Side-chain choices for a minibinder against a bacterial endonuclease

The surface this binder covers combines a strand bearing aromatic and charged side chains, hydrophobic residues from helical segments, and a loop carrying aspartates. It belongs to an endonuclease from the Bacteroidota/Chlorobiota group, and the sequence shown may be a single domain of that protein.

Target sequence: MKLQEGYHTYYIYIITNKSKTVLYTGVTNSLKTRLHQHSENCITGKITFASRYKVEFLLYYEKFTWIQEAISREKEIKGWRRDKKMELIKTINPDLDFLNYLFV

Starting minibinder, 84 residues: MIAILRRLLPALERLARNPFFEAEARLMQRQVRRLIARGGKAKSLPVPAAVRSRKGPDAEFFAALARGKGGYYPYERALERLEQ

Predicted structure:
Amino acid sequence: MKLQEGYHTYYIYIITNKSKTVLYTGVTNSLKTRLHQHSENCITGKITFASRYKVEFLLYYEKFTWIQEAISREKEIKGWRRDKKMELIKTINPDLDFLNYLFV
Amino acid sequence: MIAILRRLLPALERLARNPFFEAEARLMQRQVRRLIARGGKAKSLPVPAAVRSRKGPDAEFFAALARGKGGYYPYERALERLEQ
Repeated sequence: MKLQEGYHTYYIYIITNKSKTVLYTGVTNSLKTRLHQHSENCITGKITFASRYKVEFLLYYEKFTWIQEAISREKEIKGWRRDKKMELIKTINPDLDFLNYLFV
Repeated sequence: MIAILRRLLPALERLARNPFFEAEARLMQRQVRRLIARGGKAKSLPVPAAVRSRKGPDAEFFAALARGKGGYYPYERALERLEQ
């Protein structure tokens, strides 16, 4: 039995609203599940920061093997100003496409 | 320059069959197609961060591409790793 891909995968991610005026940074062990959850919360009206501002569209992600690395990175990115977050996003997504299709 | 980019597309399609790298491969295919459409004029291909805890030619492909920021030379090296 070998360790399978995805067994120890953690993601940090940045999502936005449709007009790209709000950015939200999070961490998860399943980006597919979390994006679905964000979308559902927007529909059901649950009161979270993301649902209040209709934040559900994926702009950026990074993968990690260790949860502590993902948490540390998420904390670092959360402290950044918007322009620095946008600079990071553009390193993999220069056209600012919504990337949700990658995790369906 | 464009010829090398076009060779990346089937390599990325093969990599997309690895579930661990499927998202990265699909994202890069889109970026490569856009770069070709723009005449191949960019300093580097945007490369998603890959988890380095995995081994094998697929992980080494992304590592080689990531090392090549600033030019197209690493794309040939990455293709060589896949063709081995």

Every structure here, and every gain, loss or tie, is computed rather than measured. Each candidate mutates the current lead, initially the starting binder, and is compared with it.

Problem 1. What does F20P, in a binder loop, do to the complex?

Solution. It is predicted to destabilize it. F20 rests against target E5 and K63 and hydrogen-bonds to K63 through its backbone, while the mutant cannot be placed reliably. Proline may restrict the backbone geometry that this bond needs. F20 stays.

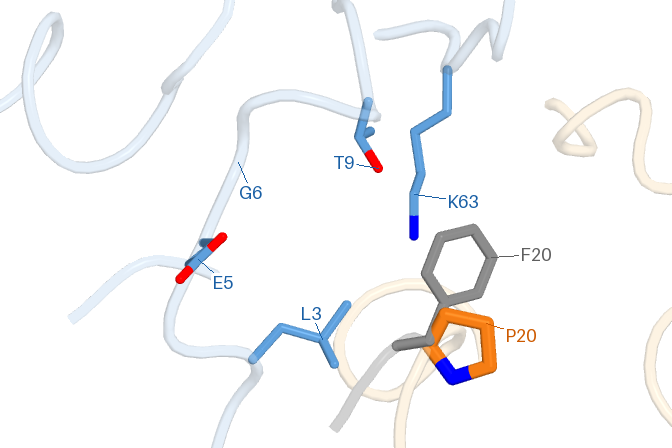
F20P, with the old side chain in gray, the new one in orange, and target L3, E5, G6, T9 and K63 in blue. Throughout, dashed lines are the polar contacts of just the one model drawn; the text follows the consensus of the predictions, so the two can differ.

Problem 2. How does F21N, one step along the loop, fare?

Solution. This candidate is expected to be a much weaker binder and is dropped. F21 has no lasting contact with the target, yet with asparagine the binding mode becomes uncertain. Contacts do not explain this; the ring may support the binder's own fold.

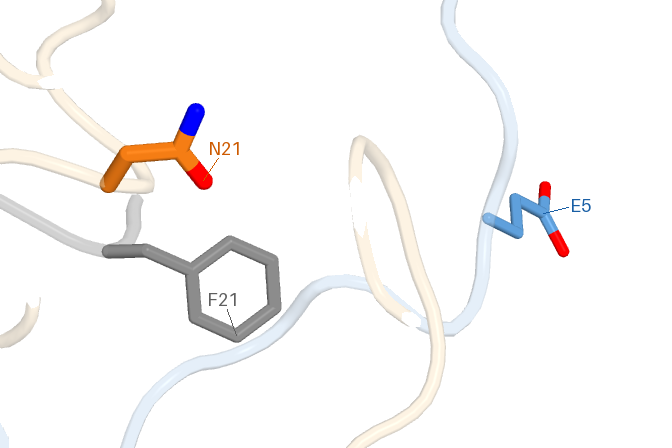
F21N, shown with target E5.

Problem 3. What follows from L27F in the binder's helix 2?

Solution. The candidate scores far below the current lead. L27 grazes target I92, L99, Y101 and L102, and the mutant has no dependable docked position. A rigid ring may fit this hydrophobic patch less well than leucine, which is retained.

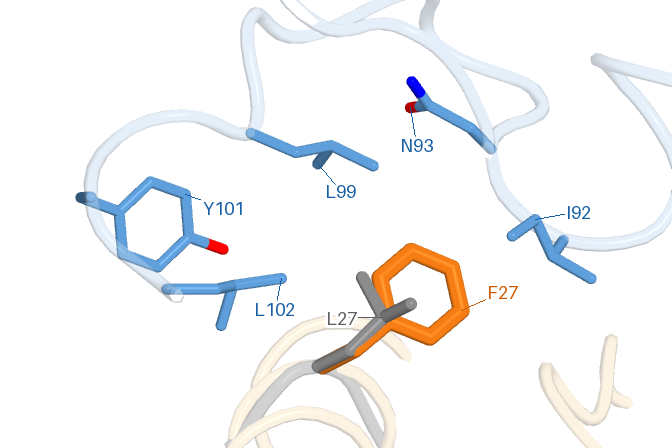
L27F laid onto the earlier design's pose, with target I92, N93, L99, Y101 and L102.

Problem 4. How does Q31H, a turn further along helix 2, compare?

Solution. It is predicted to bind more tightly and becomes the current lead. Histidine, like glutamine, hydrogen-bonds to the backbone of target I92, while binder R54 loses its packing against target E5. These contacts offer no clear reason for the gain.

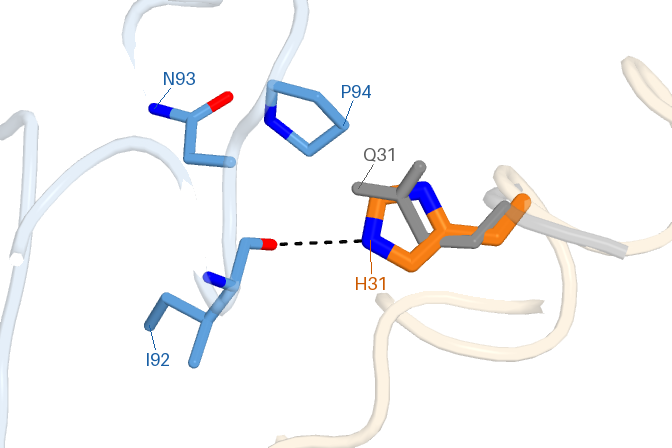
Q31H beside target I92, N93 and P94.

Problem 5. What happens when E22K in helix 2 is paired with the loop mutation A49P?

Solution. The pair is predicted to stabilize the complex, and both are carried forward. Position 22 makes no steady contact in either form. Unlike alanine, P49 packs against target Y61 and I92. Binder V47 gains packing and a backbone hydrogen bond with target T91, and binder A50 now meets target E62, though binder P46 leaves target I92. Proline plausibly stiffens the loop while supplying a compact nonpolar surface, but neither mutation is tested alone.

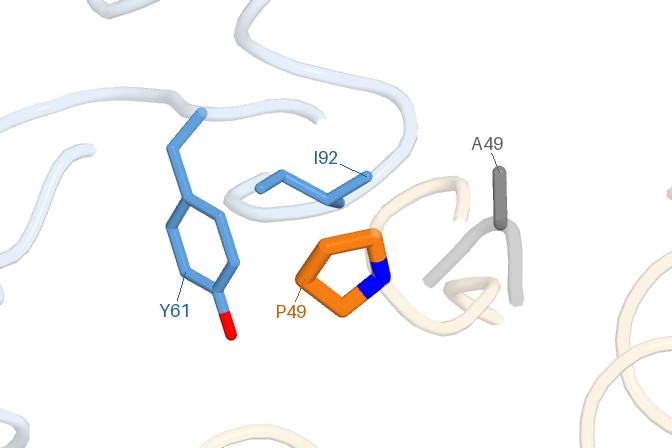
A49P with target Y61 and I92.

Problem 6. Where do the loop mutations F20H and P48V leave the design?

Solution. It is predicted to bind much more weakly, so neither is kept. H20 retains the backbone hydrogen bond to target K63 but loses the packing, and V48 only brushes target I92, as proline did. Binder R52 loses its salt bridge with target E62 and its backbone bond with K63. New contacts from binder R26 and R30 to target Y101 apparently do not compensate. A loosened hold on the strand is a possible cause, and either mutation could be responsible.

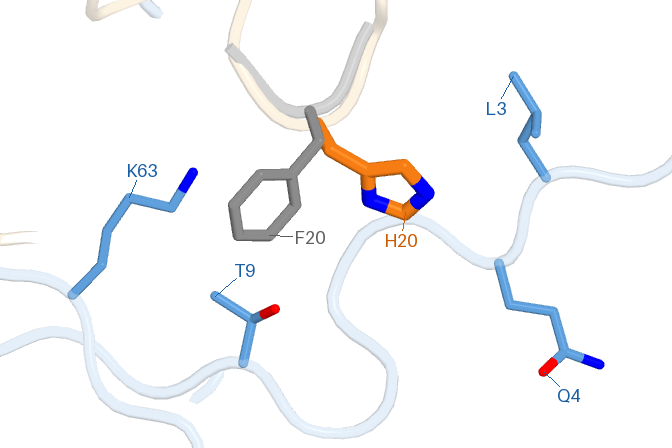
F20H with target L3, Q4, T9 and K63.

Problem 7. What is the effect of adding aromatic rings through P19F in a loop and H31W in helix 2?

Solution. The candidate is far inferior by the score and is set aside. In the current lead, P19 has no steady partner and H31 bonds to the backbone of target I92. The mutant yields no trustworthy arrangement, so crowding by tryptophan and loss of proline's rigidity are both only possibilities.

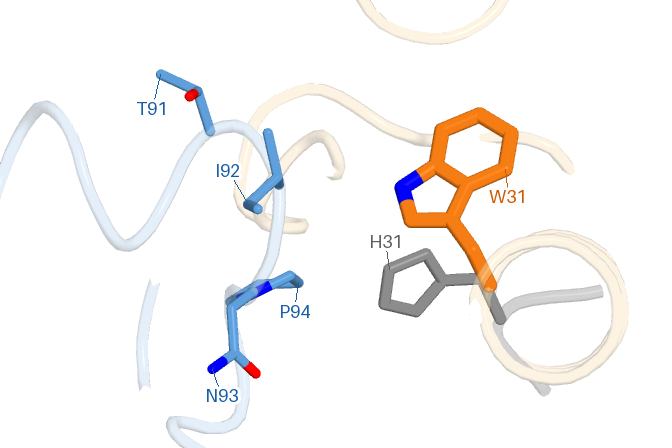
H31W overlaid on the earlier design's pose, with target T91, I92, N93 and P94.

Problem 8. How does the complex respond to R34Y in helix 2?

Solution. The mutation is predicted to destabilize it greatly. R34 lies against target D95 and forms salt bridges with D95 and D97, whereas tyrosine hardly reaches D95. Binder R38 also loses its bridge to D95, although binder R30 gains packing on target Y101. This acidic loop appears to need the positive charge of R34, which stays.

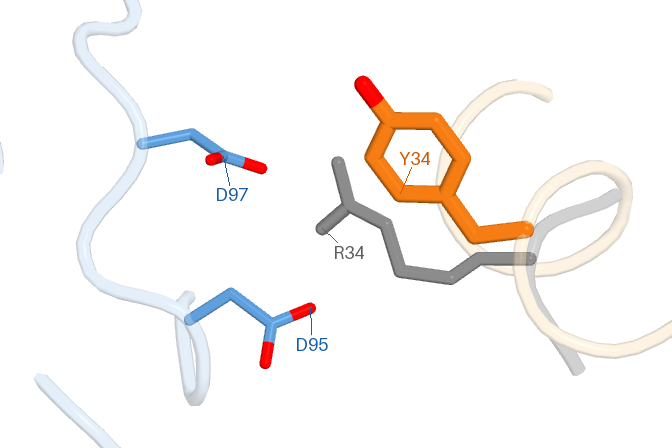
R34Y with target D95 and D97.

Problem 9. What comes of reverting position 31 with H31Q while adding the loop mutation A50L?

Solution. This candidate is expected to be a stronger binder and takes over as the current lead. Q31 only skims target I92 and the adjoining loop, without histidine's hydrogen bond. L50, like alanine, packs against target E62 and pairs backbones with target K63. Binder P46 and V47 release target P94 and T91, respectively. Leucine may cover more of the strand, but the contacts do not account for the gain, and the credit belongs to the pair.

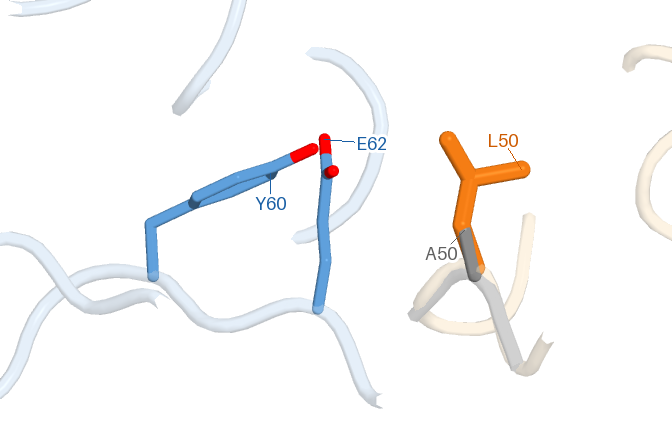
A50L beside target Y60 and E62.

Problem 10. What does P49Y do in the same loop?

Solution. It scores far below the current lead. Proline sits against target Y61 and I92, but tyrosine makes only glancing contact with target Y61 and E62. The binder shifts, and its L27 comes away from target L99 and L102. The site seems to suit a compact residue, and P49 remains.

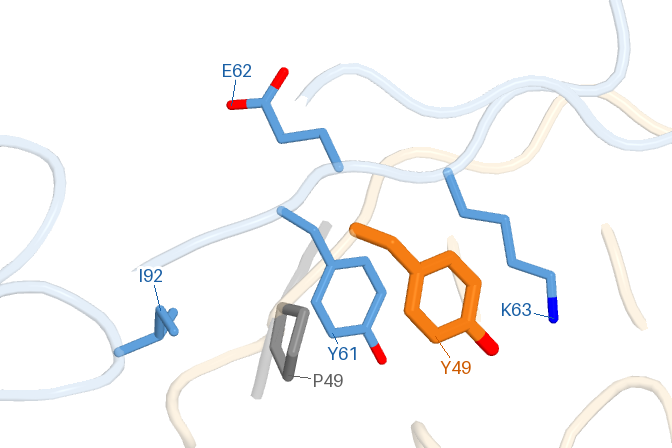
P49Y with target Y61, E62, K63 and I92.

Problem 11. How do A23P and Q31A, both in helix 2, fare together?

Solution. The candidate is predicted to bind far more weakly and is discarded. P23 still packs against target F103, while A31 gives up glutamine's light contacts. The binder moves, and its L27 loses target L99. Proline lacks the amide hydrogen used in helical bonding and may distort the helix, though this pair does not isolate its effect.

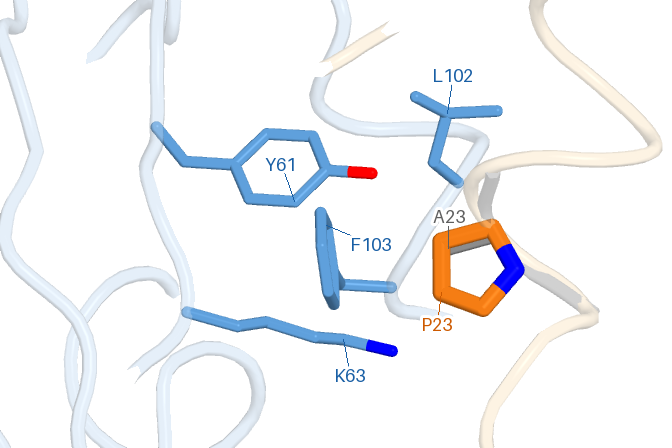
A23P with target Y61, K63, L102 and F103.

Problem 12. How does the loop mutation L50M compare?

Solution. It scores about level with the current lead, so leucine stays. Methionine keeps the packing on target E62 and the backbone bond with target K63, suggesting that either nonpolar chain serves.

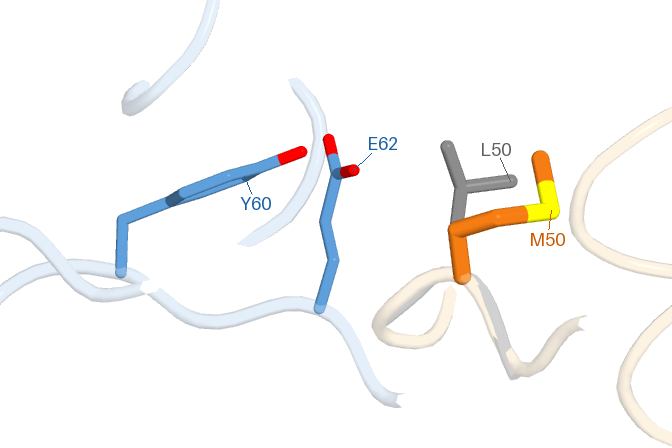
L50M beside target Y60 and E62.

Problem 13. What about L50P, together with P74N in helix 4?

Solution. Predicted binding is essentially unchanged, and the current lead stands. P50 preserves the packing on target E62 and the backbone bond with target K63, presumably through its carbonyl, since proline has no amide hydrogen to donate. Binder P46 and V47 regain target P94 and T91. Position 74 has no stable target contact before or after.

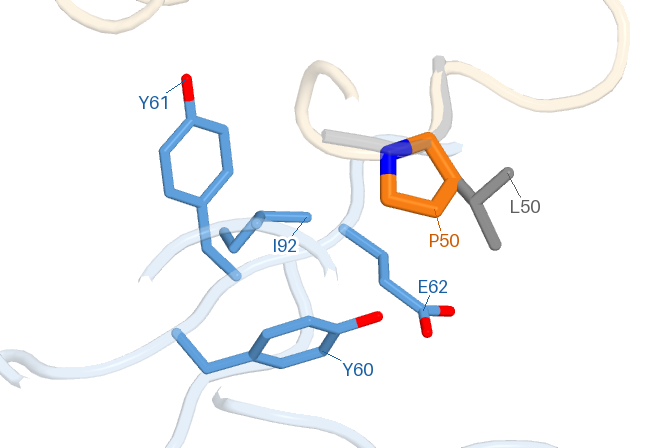
L50P with target Y60, Y61, E62 and I92.

Problem 14. What results from combining R26I and L27F in helix 2?

Solution. The candidate is expected to be a far weaker binder and is not adopted. I26 packs against target L102, where arginine only grazed Y101 and L102. F27 adds target I92 to leucine's partners, L99 and L102, but binder R34 stops packing on target D95. Extra hydrophobic contact need not mean a better fit. The result agrees with L27F alone, although R26I may contribute.

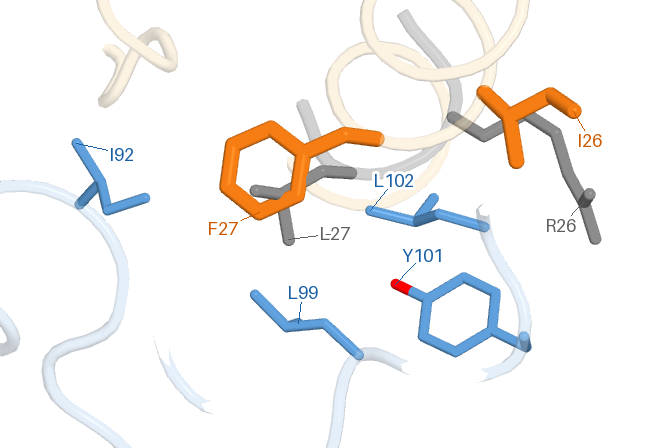
L27F and R26I with target I92, L99, Y101 and L102.

Problem 15. How does the binder fare with L27K in helix 2 and R52V in a loop?

Solution. It is much inferior by the score, and no reliable complex emerges. L27 had packed against target L99 and L102, while R52 lay on target F64 and paired backbones with target K63. Placing a charge in a hydrophobic patch is probably costly, and valine may be too short to replace arginine, but the effects cannot be separated. Neither is kept.

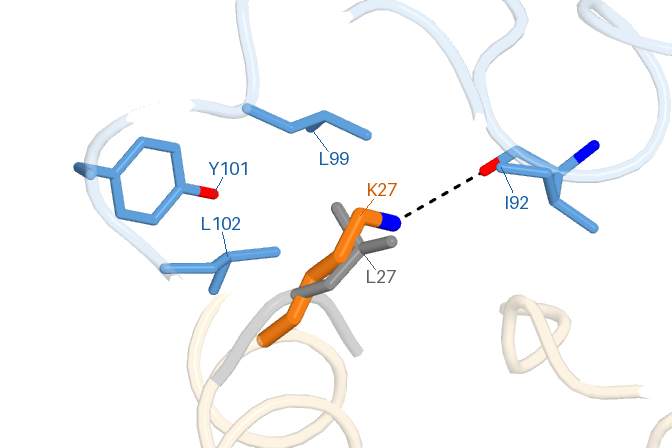
L27K with target I92, L99, Y101 and L102.

Problem 16. What do F20E in a loop and R38N in helix 2 do together?

Solution. The candidate is predicted to bind about as tightly as the current lead, which is retained. E20 keeps the backbone hydrogen bond to target K63 without the ring's packing, and N38 forfeits the salt bridge to target D95. Both lost contacts look dispensable, unless glutamate's charge near the lysine offsets a cost.

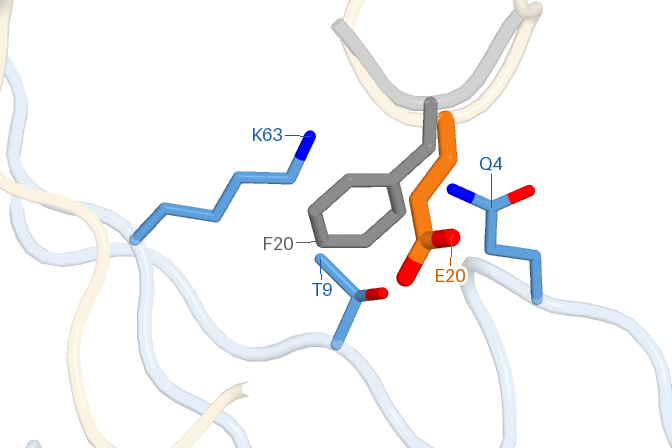
F20E with target Q4, T9 and K63.

Problem 17. Where does the helix 2 pair Q31A and A37R rank?

Solution. It roughly ties with the current lead and is not carried forward. Neither new residue holds a target contact. Binder R54 gains packing on target T65, while binder L27 loses target L99. That Q31A is tolerated here suggests, without proving, that A23P was the costly half of the earlier pair.

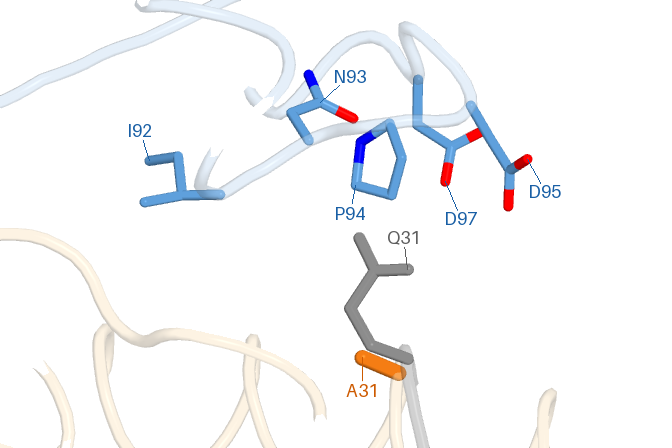
Q31A with target I92, N93, P94, D95 and D97.

The best design overall is the candidate from Problem 9. It differs from the start by E22K, A49P and A50L, and is predicted to bind far more tightly, with a confidently modelled interface.

Final sequence: MIAILRRLLPALERLARNPFFKAEARLMQRQVRRLIARGGKAKSLPVPPLVRSRKGPDAEFFAALARGKGGYYPYERALERLEQ

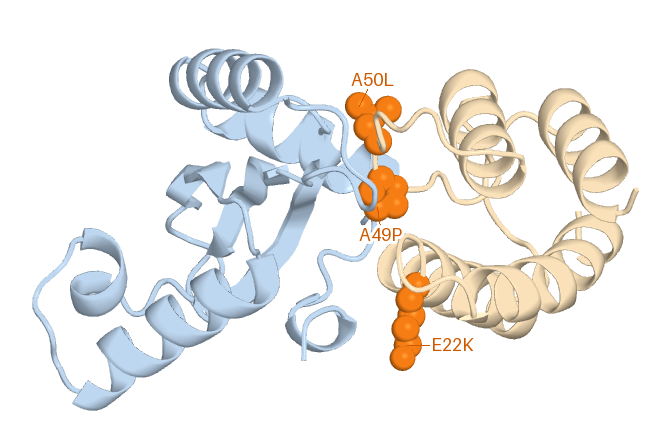
The whole final complex, with the target in pale blue, the binder in pale orange and side chains that differ from the start as orange spheres.

Along the target's strand, the predictions favor a binder loop that pairs backbones with target K63 through positions 50 and 52. A compact proline at 49 suits target Y61 and I92, while position 50 accepts leucine, methionine or proline against target E62. Binder V51 and R52 cover target K63 and F64, and binder E24 supplies a hydrogen bond to target Y61 and a negative charge for K63. At binder position 20, the backbone bond appears more important than the ring.

On helix 2, the favored design has a small alanine at 23 against target F103, leucine at 27 against target L99 and L102, and arginines at 30 and 34 facing the target's acidic loop. Binder R38 seems more negotiable than R34. The predictions argue against phenylalanine at 27, tyrosine at 34 or 49, proline at 20 and asparagine at 21. Lysine at 27, proline at 23, tryptophan at 31 and the combination of F20H with P48V also look best avoided, though that evidence comes only from paired mutations.